# Worked Problems: Predicting Substitutions in a Minibinder for a Host Attachment Family Protein

The target is a host attachment family protein from Sphingomonas.

Target sequence: MEIPHDAFVAVADGEKMLLFRNQGDSDFPHLILVEQDEQESLANSELRRDVPGRSFSSVGPGRSAYDEADSRQIGEDRFAMATAEMLNRRALGNEFESLIIVAPPRTLGELRKYYHGELERRLAGEVPKNVTNVPVSEIERIIRAS

Starting binder, 85 residues: MTVEELLEEIERRIDEVDVDEEVRGSFKSIISRAREQFEEERAAGEEGIEERFLRKLARLLRRYAKRHPELRAFVAYFLRKIAAL

Structure prediction before any mutation:
Amino acid sequence: MEIPHDAFVAVADGEKMLLFRNQGDSDFPHLILVEQDEQESLANSELRRDVPGRSFSSVGPGRSAYDEADSRQIGEDRFAMATAEMLNRRALGNEFESLIIVAPPRTLGELRKYYHGELERRLAGEVPKNVTNVPVSEIERIIRAS
Amino acid sequence: MTVEELLEEIERRIDEVDVDEEVRGSFKSIISRAREQFEEERAAGEEGIEERFLRKLARLLRRYAKRHPELRAFVAYFLRKIAAL
């Protein structure tokens, strides 16, 4: 898949998003970071430090483990929604004419629920891979190989 | 003429073209990136890199001539130089 000049490349999973613009050419890509976002729940673990298992530790750990699994999935779904809303806003603002999204299949499935028509019109492709922790040069290679 | 000498001439001559500064700057940035990629591939010992690189460079130049008619003569000159290699 080619990465046109000025295309946006969004790399995401359930917890992290990196938004790039290709400042290079289709044959010489050069992805430059435009925005980075991570799920707030990592930062909000500090708020949980203020509710240390004082009175809540008497509640029982099994219920807490069950709630954590649901909370994680809800958090990932909300992060995907926020990611899609950000991309929709940028599409409506005419910040890009071409968008490529690179994310795991589950994340892509969730993002698709929220695509605005202007984003869909500009969507050049989706690459079903988790590359949020991969060097940028490798991300460029992975997209080009797709 | 070497690929390095070709790139140096391209970089020098784009300063002589009457073109918008934004276009000139963008072009120079992409050529700089192209040089970096060429040097990395050469250092890695990849085979056939010069021919592959020149094809990519020719495509880049043609795309620029399409977007920026004022660069057509500049691009034509360098496409002929590439064809002679």

Every structure and every effect on binding below is a plausible estimate computed by a structure prediction model; none has been measured.

1. In the starting design, the reference for now, three binder residues lie against the target's F28: I30 and Q37 on helix 2, and L60 on helix 3. I30 also touches G24 and D25, and L60 touches D25. Would you be able to tell me whether I30T, Q37M and L60F together damage the interface between this binder and the target?

Prediction: No, they likely benefit binding, by a clear margin. M37 now reaches P29 as well as F28, and F60 keeps both of its neighbors, while T30 retains only G24. The added nonpolar and aromatic surface around F28 probably helps, though the three effects are not separated. All three substitutions carry forward into the reference.

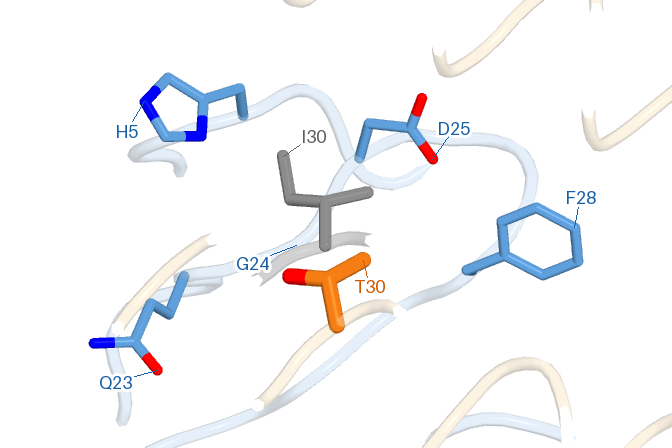
The I30T substitution, with the old side chain in gray, the new one in orange and the target's H5, Q23, G24, D25 and F28 in blue. Here and below, any dashes link polar atoms that lie close in one sampled model; the text follows the consensus of the predictions, so the two can differ.

2. A34 is a small helix 2 residue resting on the target's F28. K56, on helix 3, lies along D27 and F28 but also sits near R144, a like charge. Do A34L and K56W together improve binding to the target?

Prediction: No, they make it much worse. The model finds no reliable placement for this variant, so no new contacts can be read from it. Both new side chains are bulkier than the old ones, and crowding is a reasonable suspicion, but the pair does not show which one matters. The reference is unchanged.

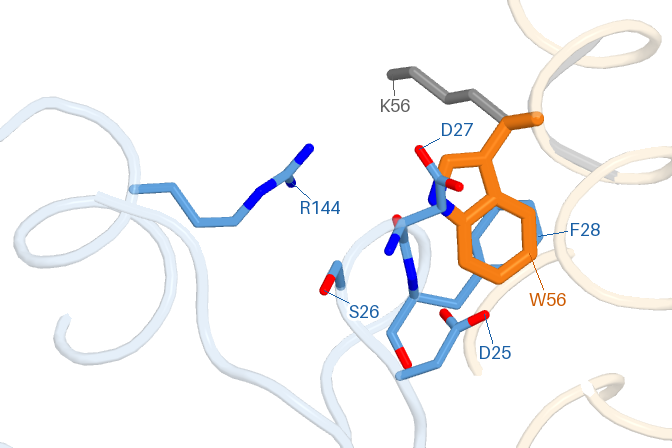
The K56W substitution, with the variant laid onto the earlier design's pose, near the target's D25, S26, D27, F28 and R144.

3. R33, on helix 2, lies against the target's H30 in the reference. Evaluate how R33K affects this binder compared with the reference.

Prediction: It probably outperforms the reference, clearly. K33 still touches H30, and it now forms a hydrogen bond to the backbone of P29 and a salt bridge with E140. Both residues carry a positive charge, so the likely difference is size: the smaller lysine seems better accommodated here. R33K joins the reference.

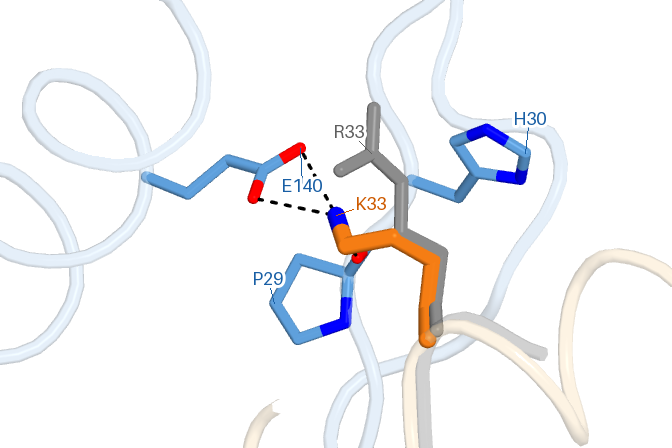
The R33K substitution beside the target's P29, H30 and E140.

4. Three helix 3 residues change at once. F53 rests on the target's F28, L57 only grazes F28, and R67 lies against H5. Would you be able to tell me whether F53Y, L57S and R67E damage the interface between this binder and the target?

Prediction: Yes, binding likely suffers, and severely. Y53 stays on F28 and S57 still grazes it, but E67 has no lasting contact with the target, and F60 lets go of D25. Losing the arginine's hold on H5 may contribute, though the drop cannot be pinned on any one substitution. The reference stands.

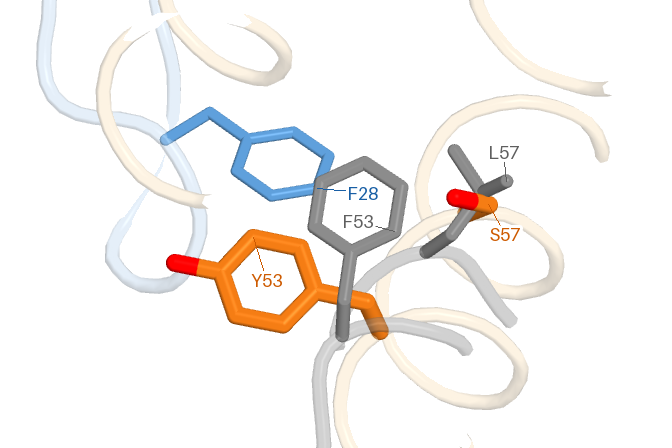
The F53Y and L57S substitutions near the target's F28.

5. On helix 2, S29 hydrogen-bonds to the target's Q23 and H30, and M37 covers F28 and P29. On helix 3, L57 grazes F28. Do S29M, M37G and L57A improve binding to the target?

Prediction: No, the result is roughly neutral. M29 keeps only H30, and G37, with no side chain to offer, loses the target altogether. A57 settles on F28, and T30 gains a hydrogen bond to H30. Gains and losses may offset each other, which suggests M37's contacts are not indispensable. None of the three is carried forward.

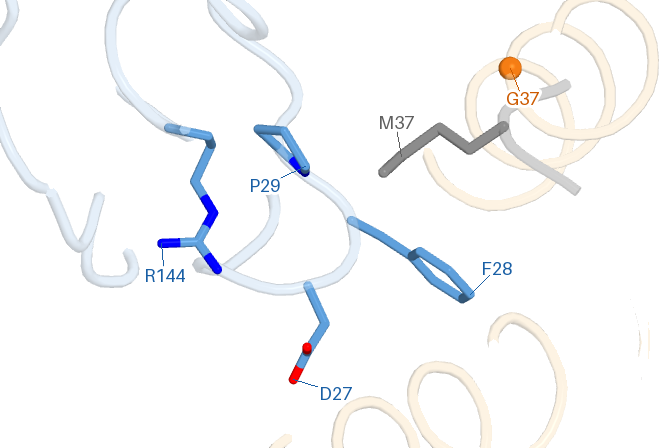
The M37G substitution near the target's D27, F28, P29 and R144.

6. Two helix 3 arginines face acidic target residues: R59 forms a salt bridge with D27, and R63 forms salt bridges with D25 and D27. Evaluate how R59K and R63Y together affect this binder compared with the reference.

Prediction: The variant probably underperforms the reference by a wide margin. K59 keeps its salt bridge with D27, but Y63 turns up against H5 instead of the two aspartates. Tyrosine has no positive charge to offer them, which is the likelier weakness, although the two substitutions were not separated. The reference is kept.

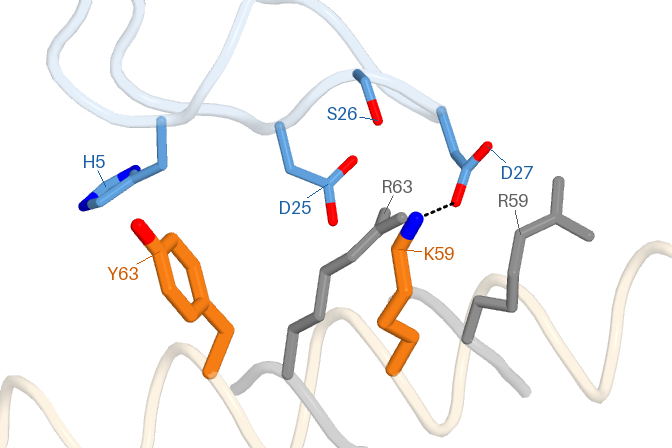
The R63Y and R59K substitutions near the target's H5, D25, S26 and D27.

7. A34 appears again, this time alone. It is a small side chain on helix 2, set against the target's F28. Would you be able to tell me whether A34L damages the interface between this binder and the target?

Prediction: Yes, binding likely suffers greatly. L34 still touches F28, so the contact itself survives, but M37 loses P29 and S26 loses Q23. The larger side chain probably crowds a tight spot. This substitution alone is enough for a large predicted loss, whereas K56W remains untested by itself. A34 stays.

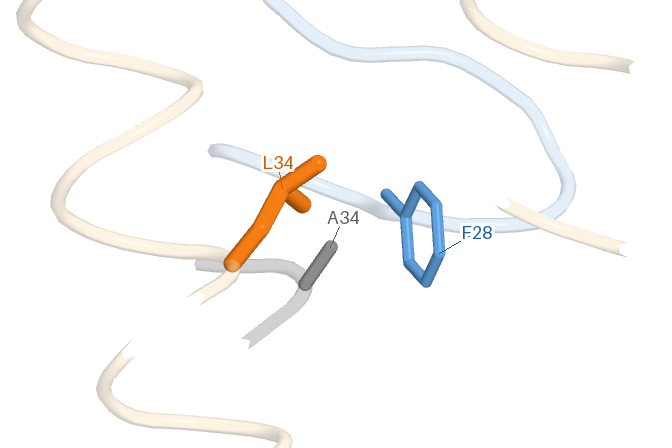
The A34L substitution beside the target's F28.

8. R67, near the end of the helix 3 contact surface, lies against the target's H5. Does R67K improve binding to the target?

Prediction: No, it makes binding much worse. That is surprising, because K67 keeps the positive charge, still touches H5, and adds a hydrogen bond to it and a salt bridge with D6. Elsewhere, R63 loses its salt bridge with D27. The contacts at position 67 do not explain the size of the drop. R67 is retained.

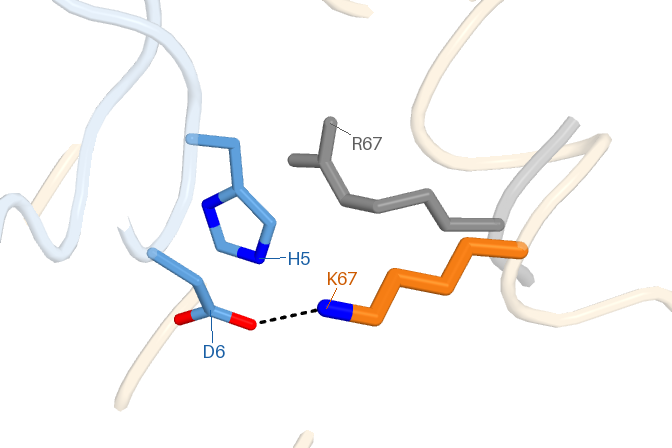
The R67K substitution beside the target's H5 and D6.

9. On helix 2, T30 lightly touches the target's Q23, G24, F28 and H30. K33 hydrogen-bonds to the backbone of P29, touches H30 and pairs with E140, while M37 covers F28 and P29. Evaluate how T30S, K33L and M37Y together affect this binder compared with the reference.

Prediction: The variant probably underperforms the reference by a wide margin. S30 has no lasting contact. L33 touches F28, P29 and H30, and Y37 adds hydrogen bonds to E140 and the backbone of P29. Uncharged leucine cannot replace lysine's salt bridge with E140, a likely cost, but the three effects remain entangled. The reference holds its place.

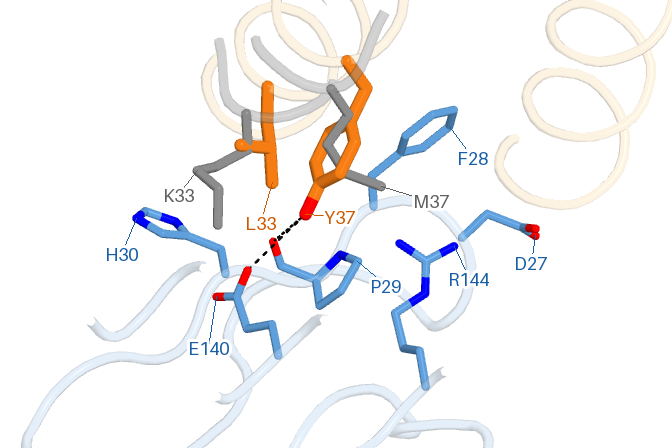
The M37Y and K33L substitutions near the target's D27, F28, P29, H30, E140 and R144.

10. K33 holds the target's P29 backbone and E140, R59 pairs with D27, and R67 lies against H5. Would you be able to tell me whether K33R, R59L and R67P damage the interface between this binder and the target?

Prediction: Yes, binding likely suffers badly. The model gives no trustworthy pose, so the new contacts are unknown. R59L removes a positive charge facing D27, and proline tends to disrupt a helix, so either could contribute, but no single substitution can be blamed. All three are dropped.

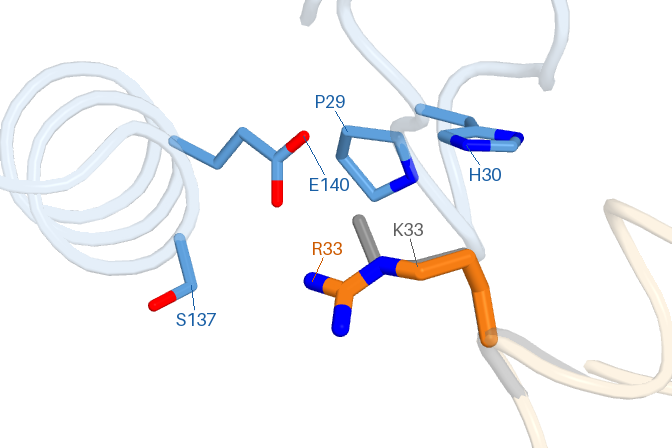
The K33R substitution, with the variant laid onto the earlier design's pose, near the target's P29, H30, S137 and E140.

11. A34 on helix 2 and F53 on helix 3 both rest on the target's F28, while R59 on helix 3 pairs with D27. Do A34E, F53Q and R59L improve binding to the target?

Prediction: No, they make it much worse. Once more the model cannot place the variant dependably. Swapping nonpolar side chains for charged or polar ones beside F28 is a plausible cause, as is the charge lost opposite D27, but the trial does not distinguish them. The reference is unaltered.

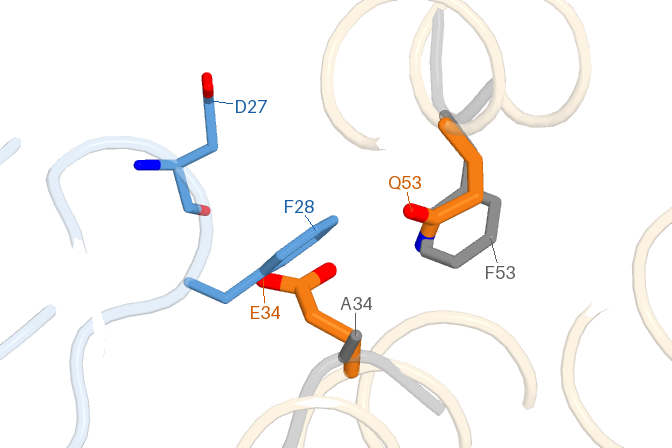
The A34E and F53Q substitutions, with the variant laid onto the earlier design's pose, near the target's D27 and F28.

12. K33, on helix 2, hydrogen-bonds to the backbone of the target's P29, touches H30 and forms a salt bridge with E140. Evaluate how K33H affects this binder compared with the reference.

Prediction: It probably matches the reference. H33 keeps the P29 backbone hydrogen bond and the contact with H30, and reaches E140 through a hydrogen bond. M37, however, loses F28 and P29. Histidine's polar ring likely preserves enough of lysine's role. With no clear gain, K33 remains.

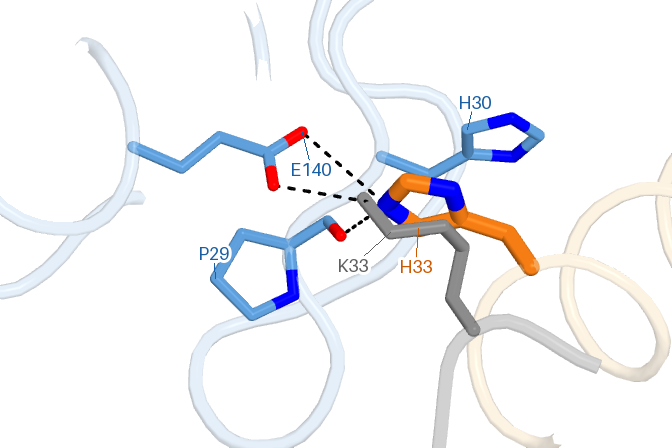
The K33H substitution beside the target's P29, H30 and E140.

13. On helix 3, F60 touches the target's D25 and F28, and R63 forms salt bridges with D25 and D27. Would you be able to tell me whether F60Y and R63D damage the interface between this binder and the target?

Prediction: Yes, binding likely suffers, by a clear margin. Y60 keeps F28 but not D25, and D63 has no lasting contact. Placing a negative charge near two aspartates probably hurts, though F60Y's share is unknown. Neither substitution is adopted.

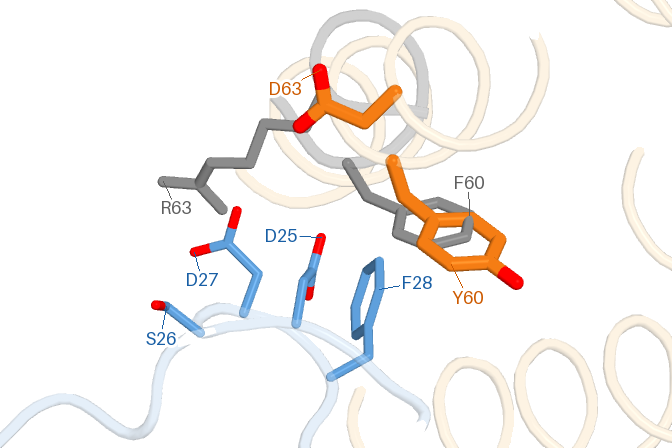
The F60Y and R63D substitutions near the target's D25, S26, D27 and F28.

14. Along helix 3, L57 grazes the target's F28, R63 pairs with D25 and D27, and R67 lies against H5. Do L57M, R63N and R67E improve binding to the target?

Prediction: No, they make it much worse. M57 makes fuller contact with F28, but N63 loses the target, and E67, still against H5, sits near the like charge of D6. The loss of two positive charges on an acidic surface is the probable reason, with the shares unresolved. The reference persists.

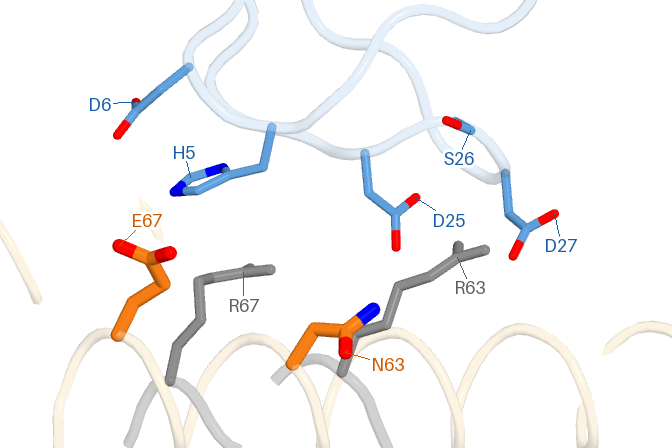
The R63N and R67E substitutions near the target's H5, D6, D25, S26 and D27.

15. At the start of helix 2, S26 touches the target's Q23, and S29 hydrogen-bonds to Q23 and H30. Evaluate how S26L and S29Q together affect this binder compared with the reference.

Prediction: The variant probably outperforms the reference, clearly. L26 stays against Q23, while Q29 only skims Q23 and H30. T30 and K33 both gain F28, though K33 gives up H30. Those shifts toward F28 may help, but the contacts do not settle the matter or separate the two substitutions. Both enter the reference.

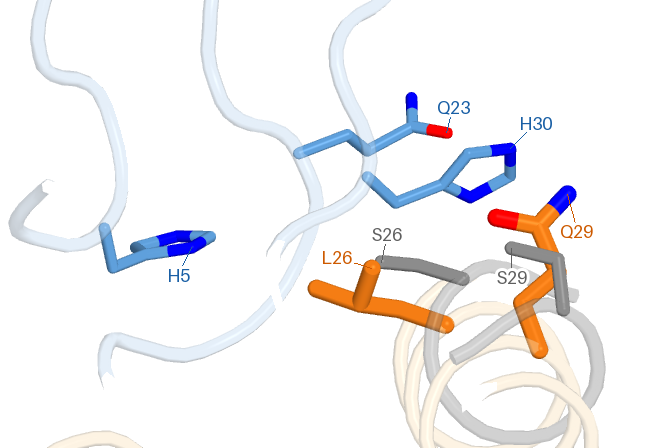
The S29Q and S26L substitutions near the target's H5, Q23 and H30.

16. E50, on helix 3, has no lasting contact with the target. Would you be able to tell me whether E50D damages the interface between this binder and the target?

Prediction: No, binding likely holds, at about the same level. D50 does not touch the target either, and it keeps the negative charge, so little change is unsurprising. E50 stays in the reference.

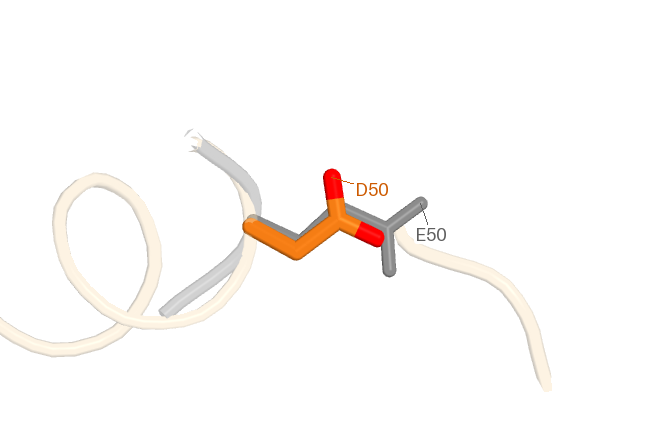
The E50D substitution, with no target residue close enough to be drawn.

17. R13 on helix 1 and Y77 and F78 on helix 4 all lie away from the target. Do R13S, Y77R and F78Q improve binding to the target?

Prediction: No, they make it worse, by a clear margin. None of the new residues touches the target, yet K33 loses F28 and the P29 backbone while regaining H30. Replacing two aromatic residues with charged or polar ones may disturb the binder's own packing, but the contacts cannot confirm that. The reference is final.

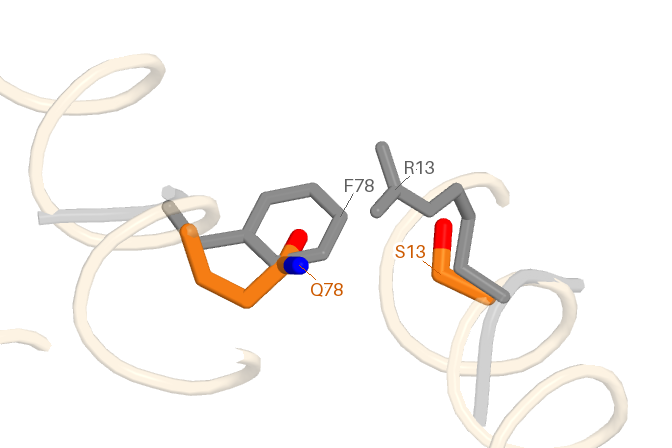
The R13S and F78Q substitutions, with the old binder laid onto the new pose and no target residue close enough to be drawn.

The best design is therefore the variant from problem 15, which combines I30T, Q37M, L60F, R33K, S26L and S29Q. It is predicted to bind far better than the starting design.

Final binder: MTVEELLEEIERRIDEVDVDEEVRGLFKQTISKAREMFEEERAAGEEGIEERFLRKLARFLRRYAKRHPELRAFVAYFLRKIAAL

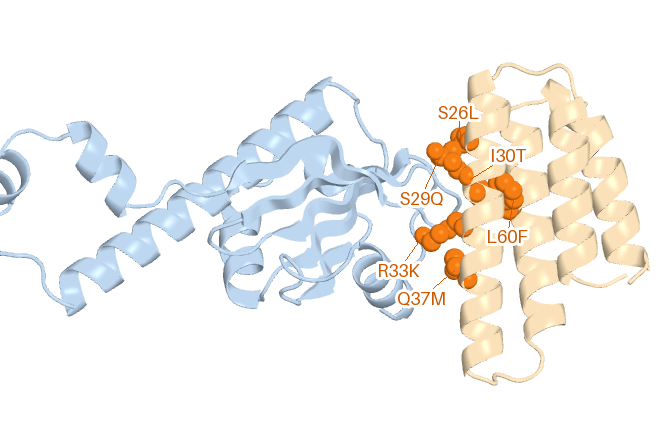
The whole final complex, with the target in pale blue, the binder in pale orange and the side chains that differ from the start as orange spheres.

What does this target want from a binder? The predictions favor a nonpolar patch around the target's F28, bordered by positive charges. On helix 2, position 34 should stay small: leucine alone is costly there. Position 33 favors lysine over arginine, with histidine about equal to lysine, so a polar side chain able to engage E140 and the P29 backbone appears to suit it. Methionine at 37 fits the patch, but a variant with glycine there holds up, so it is not clearly essential.

On helix 3, the predictions favor phenylalanine at 53 and 60, and arginine at 59 and 63 facing D25 and D27. Every change tried at these four positions after F60 was in place accompanies a loss, though always alongside other substitutions. Arginine at 67 has firmer support, since even lysine alone is predicted to be much worse, for reasons the contacts leave open. The things to avoid are bulk at 34, lost or reversed charge opposite the aspartates, and careless changes to aromatic residues far from the interface.